Substitutions in a minibinder against a Nocardioides HNH protein

How can a small protein satisfy the backbone hydrogen-bonding groups of a beta strand while also accommodating the oily and charged side chains beside it? This site, on an HNH endonuclease signature motif containing protein from Nocardioides, poses that problem.

Target sequence, possibly a single domain: MADTNLFGAVTTEKILDWIRDLGPDATLTPVIDLNHDWAVDQHDPPEAMREQVITRDQHCVFPHCSVDSRRCDLDHIESYDDHGPPGQTSPDRLAPLCRRHHLAKTHGRWSYVRNKDGTYTWTNQYRRTWLVTTHGTIE

Starting binder: SFNHSNGPLFKLAFTVPSRRARRIARRIKLALERDENFMLRRLTLLRSGDTTRLEFNIILSSNSERVIKKLIDIAADVVHQ

A model of the two together, with the target as the first chain:
């Protein structure tokens, strides 16, 4: 949904009225809309899209990896095709991988998908799978 | 359990007396954790003498009026106990 108001239908005036009970310096600030559904027609994600992805996924999404997503590359889950359709770069098509695991994926022995619930299913060359969740990896 | 990882992220910030800050922060944290509409991502306490600024980074299930107001009401109820 393309909506320029990150508070949805709620006006700034209503929000100010509501937070008054928390004191004169209370603020409610949209940081990043993790539901922002957008795409760009370029390989490199814009900084706002990077911020959305690394805030959504706080670590490298490779099984058992704990590298902070702020130190990760943003990987196209399906490899970017210079001759492909528009919209290949979007939050749903990107995930953070540390350099080591980005190279492991790029060299073809590992593949993964992002599931509708935001988890990741990784598959190795022997068809063994791992489920990566916000609570850890399940074999 | 994974449905809120993609929701809107908001920062709610306000100032309380330092003597109450940890208790207020803990009670709001617990109330948010019991509610399926919220996922607390970060909690920061910034003390400046007798006052402390609390900052909550929270993923909401939606940016609807109902959910945003519920967040604020939870915080206000704790502050005014």
């Amino acid at each position: 949904m393309a909506d320029t108001n990150l508070f949805g239908a709620v006006t700034t005036e209503k929000i100010l009225d509501w937070i008054r009970d928390l004191g004169p310096d209370a603020t409610l600030t949209p940081v990043i809309d993790l539901n922002h559904d957008w795409a760009v027609d370029q390989h490199d994600p814009p900084e706002a899209m990077r911020e959305q992805v690394i805030t959504r996924d706080q670590h490298c999404v490779f099984p058992h990896c704990s590298v902070d997503s702020r130190r990760c590359d943003l990987d196209h889950i399906e490899s970017y095709d210079d001759h492909g359709p528009p919209g290949q770069t979007s939050p749903d098509r990107l995930a953070p991988l540390c350099r080591r695991h980005h190279l492991a994926k790029t060299h073809g022995r590992w593949s993964y998908v992002r599931n509708k619930d935001g988890t990741y299913t990784w598959t190795n060359q022997y068809r063994r799978t791992w489920l990566v969740t916000t609570h850890g990896t399940i074999e | 359990s994974f449905n809120h990882s993609n929701g809107p992220l908001f920062k709610l910030a306000f100032t309380v007396p330092s003597r109450r800050a940890r208790r207020i922060a803990r009670r709001i944290k617990l109330a948010l954790e019991r509610d399926e509409n919220f996922m607390l991502r970060r909690l920061t306490l910034l003390r400046s003498g007798d006052t402390t600024r609390l900052e909550f980074n929270i993923i909401l299930s939606s940016n609807s009026e109902r959910v945003i107001k519920k967040l604020i009401d939870i915080a206000a109820d704790v502050v005014h106990q």

The binder's first strand pairs with the target strand from Thr27 to Val31, and its second helix lies against target Trp18 and Leu22. All structures and effects described here are a model's predictions, unverified by experiment. Each trial alters the parent, meaning the best design so far, and substitutions always refer to the binder.

1. Were the binder to carry S64T+I68E, changing a loop serine that grazes target Val10 and a helix isoleucine resting on target Trp18, how would it fare? Likely far worse than the parent. No reliable binding arrangement emerges. A charge beside the indole ring is a plausible cause, though the threonine may contribute.

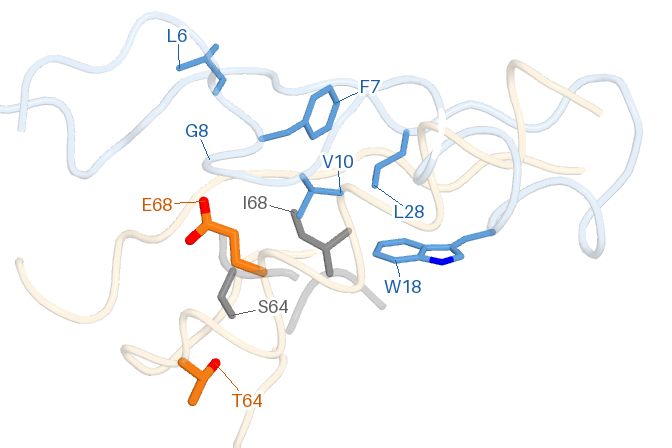
S64T+I68E laid onto the parent's pose near target Phe7, Val10 and Trp18, with old side chains gray, new ones orange and target residues blue. These views use one predicted model apiece and draw its polar contacts as dashes; some don't hold up in repeat predictions, and the text doesn't count them.

2. Binder Leu12, in the first strand, touches target Leu22 and Leu28, while binder Lys69, in the second helix, meets target Trp18. Would L12I+K69V be a step backward? Yes, predicted binding worsens. Both replacements keep those contacts, and the isoleucine adds target Ile19. Branching next to the backbone may fit poorly at either position.

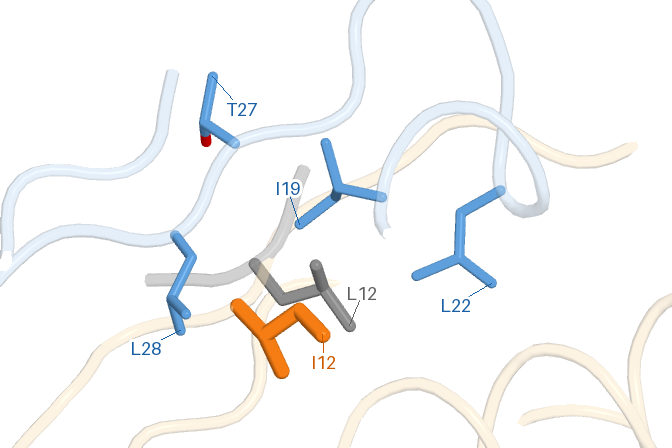
L12I among target Ile19, Leu22 and Leu28.

3. Binder Phe2, in a loop, skims target Asp117 and Thr134, and binder Phe14, in the first strand, covers target Leu22 and Ala26. Does F2L+F14Q retain, exceed or fall short of the parent's binding? It is predicted to fall short. Both new residues make only glancing contact, and binder Leu12 and Val79 lose target Leu22, suggesting that the Phe14 ring supports a hydrophobic cluster.

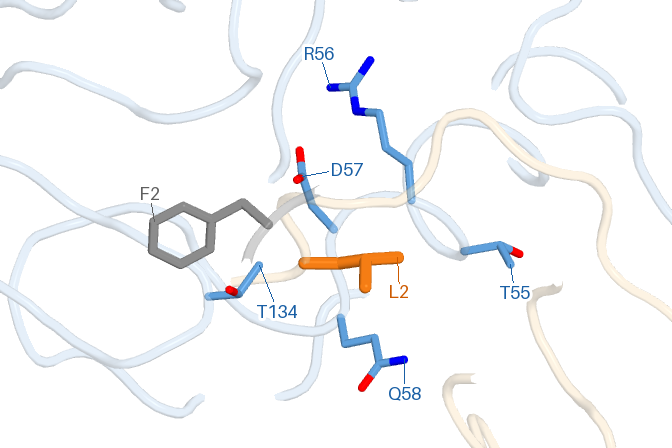
F2L with target Arg56, Gln58 and Thr134, the parent laid onto the new pose.

4. What does K11A+N63G do to affinity, given that the strand lysine pairs with the backbone of target Thr29 and the loop asparagine touches target Phe7? It likely leaves affinity about the same. The pose shifts and the glycine makes no lasting contact, but the alanine keeps the backbone hydrogen bond, which needs no long side chain.

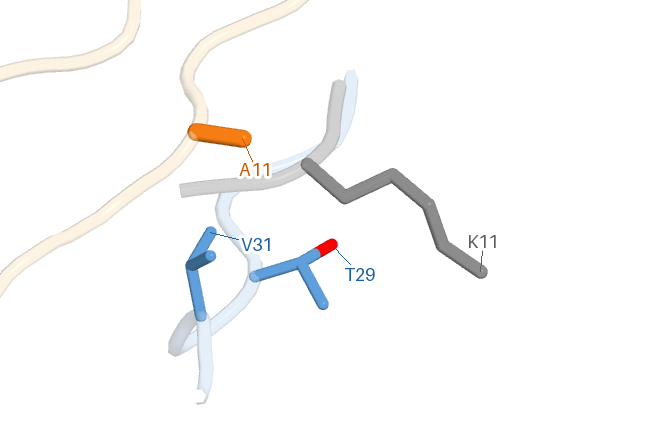
K11A opposite target Thr29 and Val31.

5. Binder Phe10, in the first strand, nestles among target Phe7, Leu28 and Pro30, and binder Asn63 touches the same Phe7. How would F10W+N63I fare? Likely on par with the parent. The tryptophan keeps the old contacts and adds target Thr29, while the isoleucine meets target Leu6. The patch apparently accepts a larger ring.

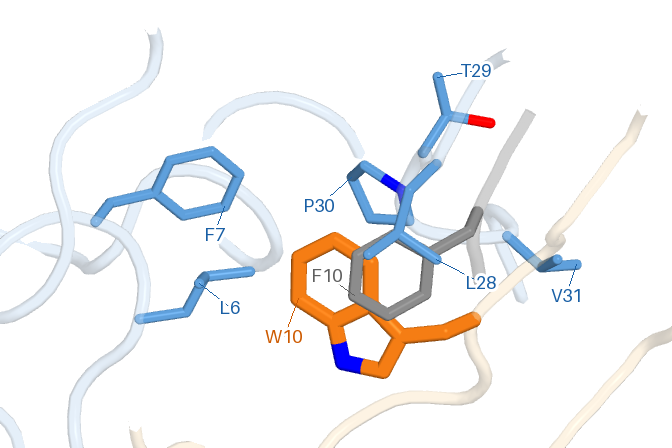
F10W against target Phe7, Leu28, Thr29 and Pro30.

6. In the second helix, binder Glu65 touches target Val10 and Trp18 and forms a salt bridge with target Lys14, while binder Ile68 shares that tryptophan. Would E65K+I68V be a step backward? No, the prediction is more like standing still. In a shifted pose, the new lysine sits near target Lys14, and the valine reaches target Phe7, Ile15 and Trp18. Added nonpolar contact may offset the repulsion, or the bridge may matter little.

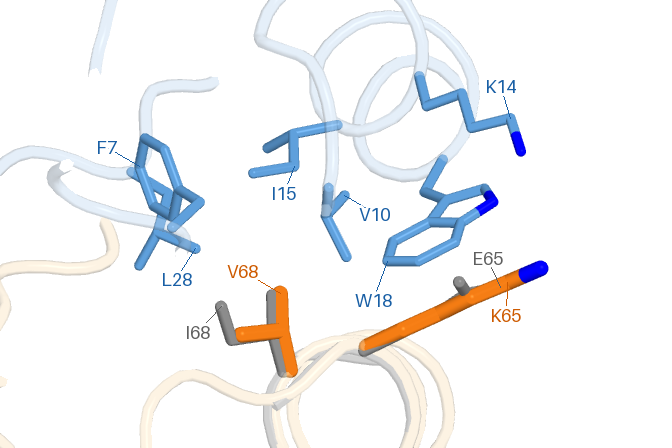
E65K+I68V near target Phe7, Lys14 and Trp18, the parent laid onto the new pose.

7. Does L12F+E65I, replacing the leucine against target Leu22 and Leu28 and the glutamate bridged to target Lys14, retain, exceed or fall short of the parent's binding? It retains it, by the model's estimate. The pose shifts, the phenylalanine keeps both leucines, and the isoleucine lies against target Thr11, Lys14 and Trp18. The salt bridge appears dispensable.

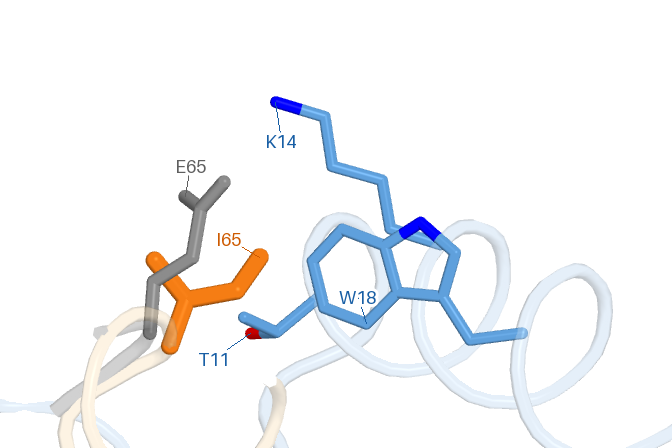
E65I by target Thr11, Lys14 and Trp18, the parent laid onto the new pose.

8. Binder Asn63 leans on target Phe7, and binder Leu71, in the second helix, only brushes target Leu28. What does N63H+L71R do to affinity? It sharply reduces predicted affinity, leaving no dependable pose. Since position 63 tolerates other residues, arginine is the likelier cause, perhaps disturbing the binder's own packing or bringing charge near an oily surface.

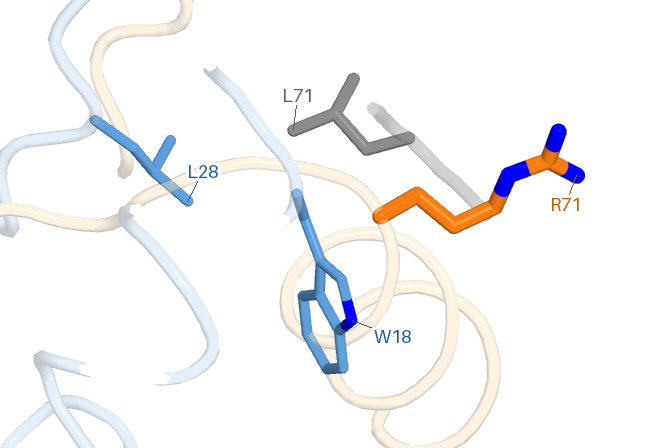
L71R laid onto the parent's pose near target Trp18 and Leu28.

9. Were the binder to carry K11F+I68K, altering the lysine paired with target Thr29 and the isoleucine on target Trp18, how would it fare? Likely far worse than the parent. The model cannot place it with confidence. Either charge at position 68 now accompanies a collapse while valine does not, suggesting a need for a nonpolar residue, although neither charge is tested alone.

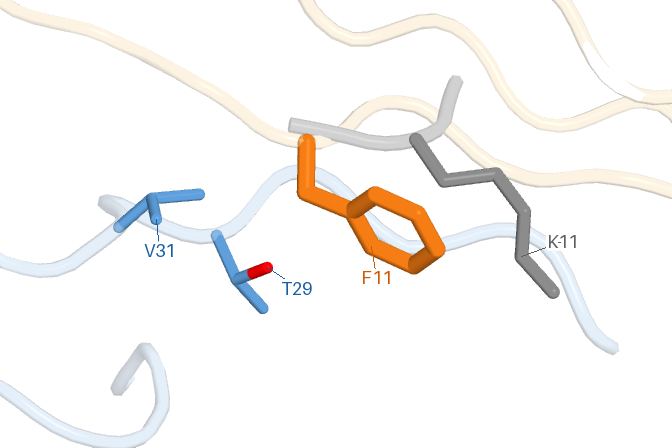
K11F with target Thr29 and Val31.

10. Binder Lys11 bonds to the backbone of target Thr29, and binder Ser64 lightly touches target Val10. Would K11Y+S64I be a step backward? Yes, modelled binding weakens. Those contacts persist and the tyrosine adds target Val31, but the pose shifts and binder Arg41 loses its hydrogen bond to target Arg56. Neutral variants lose that bond too, so the contacts give no clear explanation.

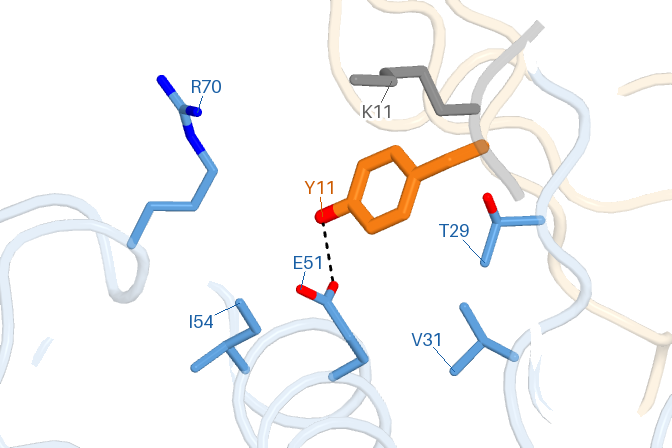
K11Y with target Thr29, Val31 and Ile54.

11. Binder Leu12 contacts target Leu22 and Leu28, and binder Glu65 meets target Val10, Lys14 and Trp18. Does L12T+E65P retain, exceed or fall short of the parent's binding? It is expected to fall far short. No trustworthy pose remains. Threonine brings polarity and beta branching into an oily cluster, and proline may distort the helix, so either could be responsible.

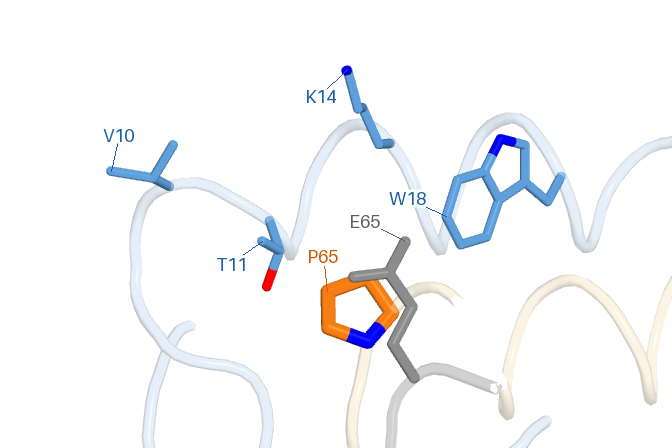
E65P near target Val10, Lys14 and Trp18.

12. What does N6W+A13K do to affinity, when the loop asparagine grazes target Asn35 and the strand alanine pairs with target Thr27? Computed affinity hardly changes. The tryptophan just reaches target Asp33, and the lysine preserves the backbone bond, so probably neither side chain contributes much.

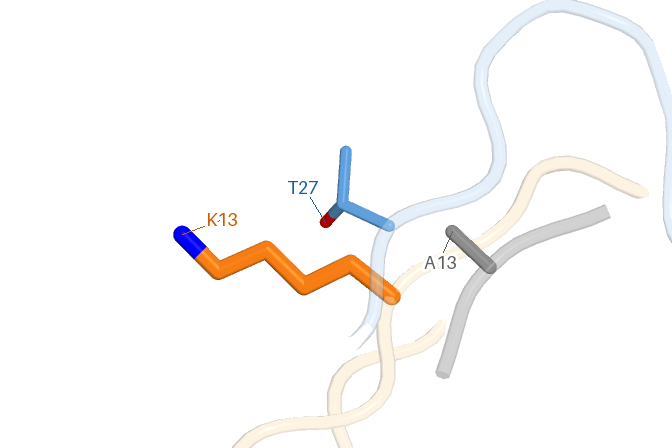
A13K opposite target Thr27.

13. Binder Glu65 bridges to target Lys14, and binder His80, at the helix's far end, touches target Asp21 and hydrogen-bonds to its backbone. How would E65D+H80R fare? Likely level with the parent. The new aspartate keeps the glutamate's contacts, while the arginine trades the histidine's for a salt bridge to target Asp21. Exposed ion pairs compete with water, which may explain the even exchange.

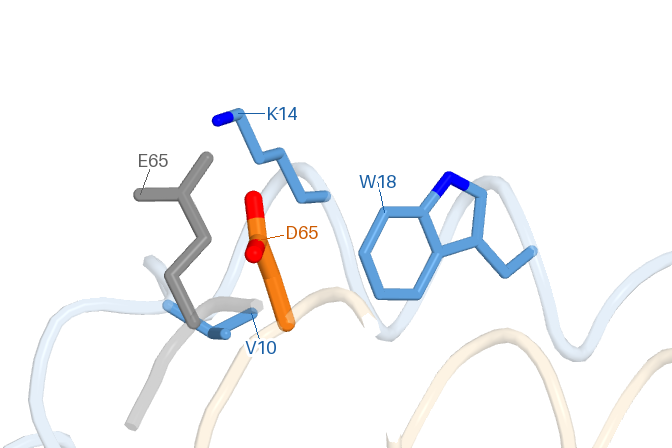
E65D beside target Val10, Lys14 and Trp18.

14. Binder Pro8, in the first strand, has no lasting target contact, and binder Arg41, in the second, hydrogen-bonds to the backbone of target Thr55 and Arg56. Would P8Y+R41M be a step backward? No, it is a large predicted step forward, and becomes the parent. The tyrosine lies against target Leu6 and Asp33 and hydrogen-bonds to target Asn35, the methionine meets target Gln58, and binder Leu9 gains target Ile32. Replacing proline may let the strands pair further, though the credit cannot be divided between the substitutions.

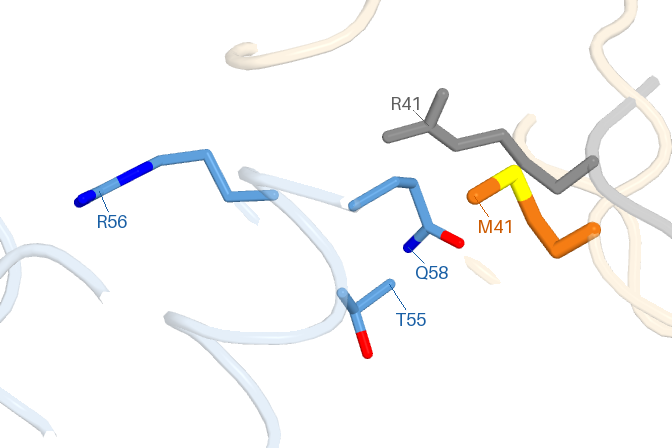
R41M near target Thr55, Arg56 and Gln58.

15. Binder Leu12 touches target Leu22 and Leu28, and binder Ala75 meets the same Leu22 from the second helix. Does L12V+A75K retain, exceed or fall short of the new parent's binding? It likely falls far short. The model finds no convincing placement. A shorter, beta-branched valine may loosen the cluster, and a long, charged lysine may not fit where alanine sits.

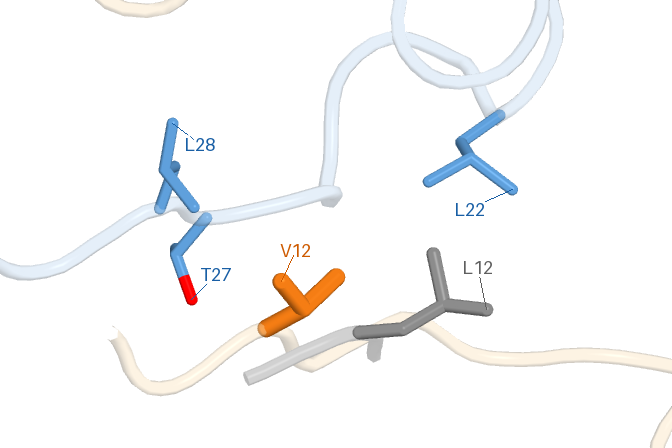
L12V with target Leu22, Thr27 and Leu28.

16. Binder Leu9 pairs with and rests against target Val31 and Ile32, while binder Ala13 pairs with target Thr27. What does L9I+A13R do to affinity? It greatly reduces predicted affinity. The pairing survives and the isoleucine adds target Leu34 and Thr55, but binder Ser5, Asn6 and Tyr8 lose target Arg56, Asn35 and Leu6, respectively. As position 13 tolerates lysine, the likelier explanation is that isoleucine displaces the preceding segment.

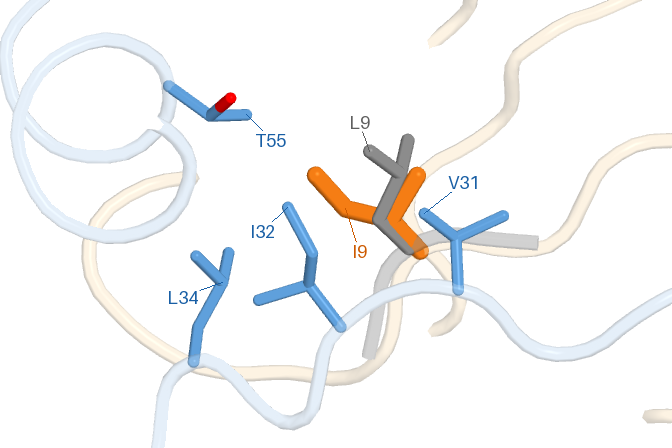
L9I among target Val31, Ile32, Leu34 and Thr55.

17. In this parent, binder Phe2 makes a backbone hydrogen bond to target Thr134 and touches target His135, while binder Glu65 still meets target Val10, Lys14 and Trp18. How would F2M+E65N fare? Likely on par with the parent. The methionine disengages and the asparagine keeps only target Trp18, suggesting that the lost contacts are peripheral.

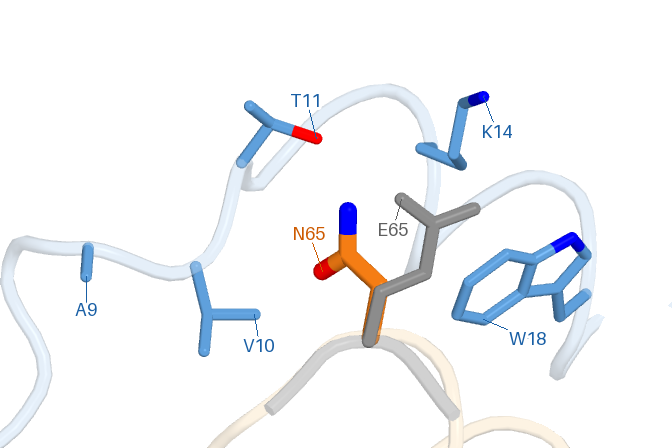
E65N near target Val10, Lys14 and Trp18.

18. Neither binder Leu30, in the first helix, nor binder Asn57, in the third strand, consistently touches the target. Would L30R+N57W be a step backward? No, predicted binding improves, and both substitutions are kept. The arginine makes no steady contact and the tryptophan only grazes target Val31, so the contacts do not explain the gain.

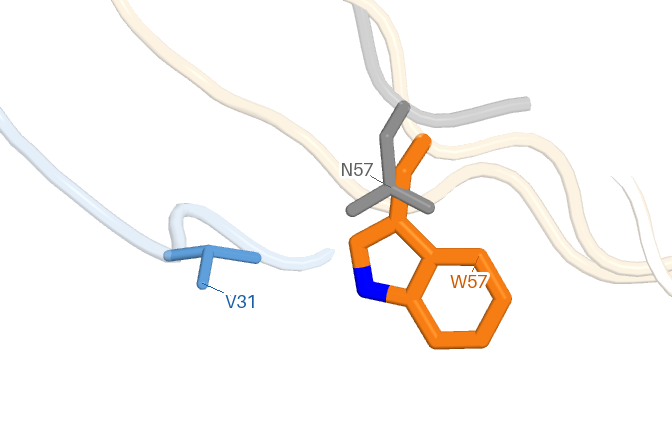
N57W near target Val31.

The best design carries P8Y+L30R+R41M+N57W and is predicted to bind far better than the start, with a confidently modelled interface.

Its sequence: SFNHSNGYLFKLAFTVPSRRARRIARRIKRALERDENFMLMRLTLLRSGDTTRLEFWIILSSNSERVIKKLIDIAADVVHQ

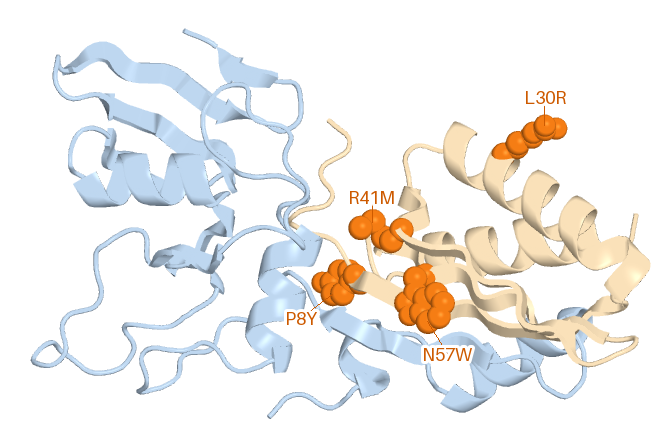
The whole final complex, with the target pale blue, the binder pale orange and side chains that differ from the start as orange spheres.

The predictions favor a binder strand whose positions 9, 11 and 13 pair with the target backbone from Thr27 to Ile32. Along it they favor leucine at 9, an aromatic ring at 10 against target Phe7, Leu28 and Pro30, and, around target Leu22, leucine or phenylalanine at 12 and phenylalanine at 14. Binder Tyr8 with Met41 brings the largest predicted gain, and binder Arg30 with Trp57 adds to it.

On the second helix, the favored design covers target Trp18, Ile19 and Leu22 with nonpolar residues: isoleucine at 68, where valine also serves, and binder Ile72, Ala75 and Val79. Position 65 is permissive and seems not to need its salt bridge. Because the substitutions come in pairs, each warning is an inference, but the predictions argue against charge at binder positions 68, 71 and 75, beta branching at 9 and 12, aromatic rings at 11, a polar residue at 14 and proline at 65.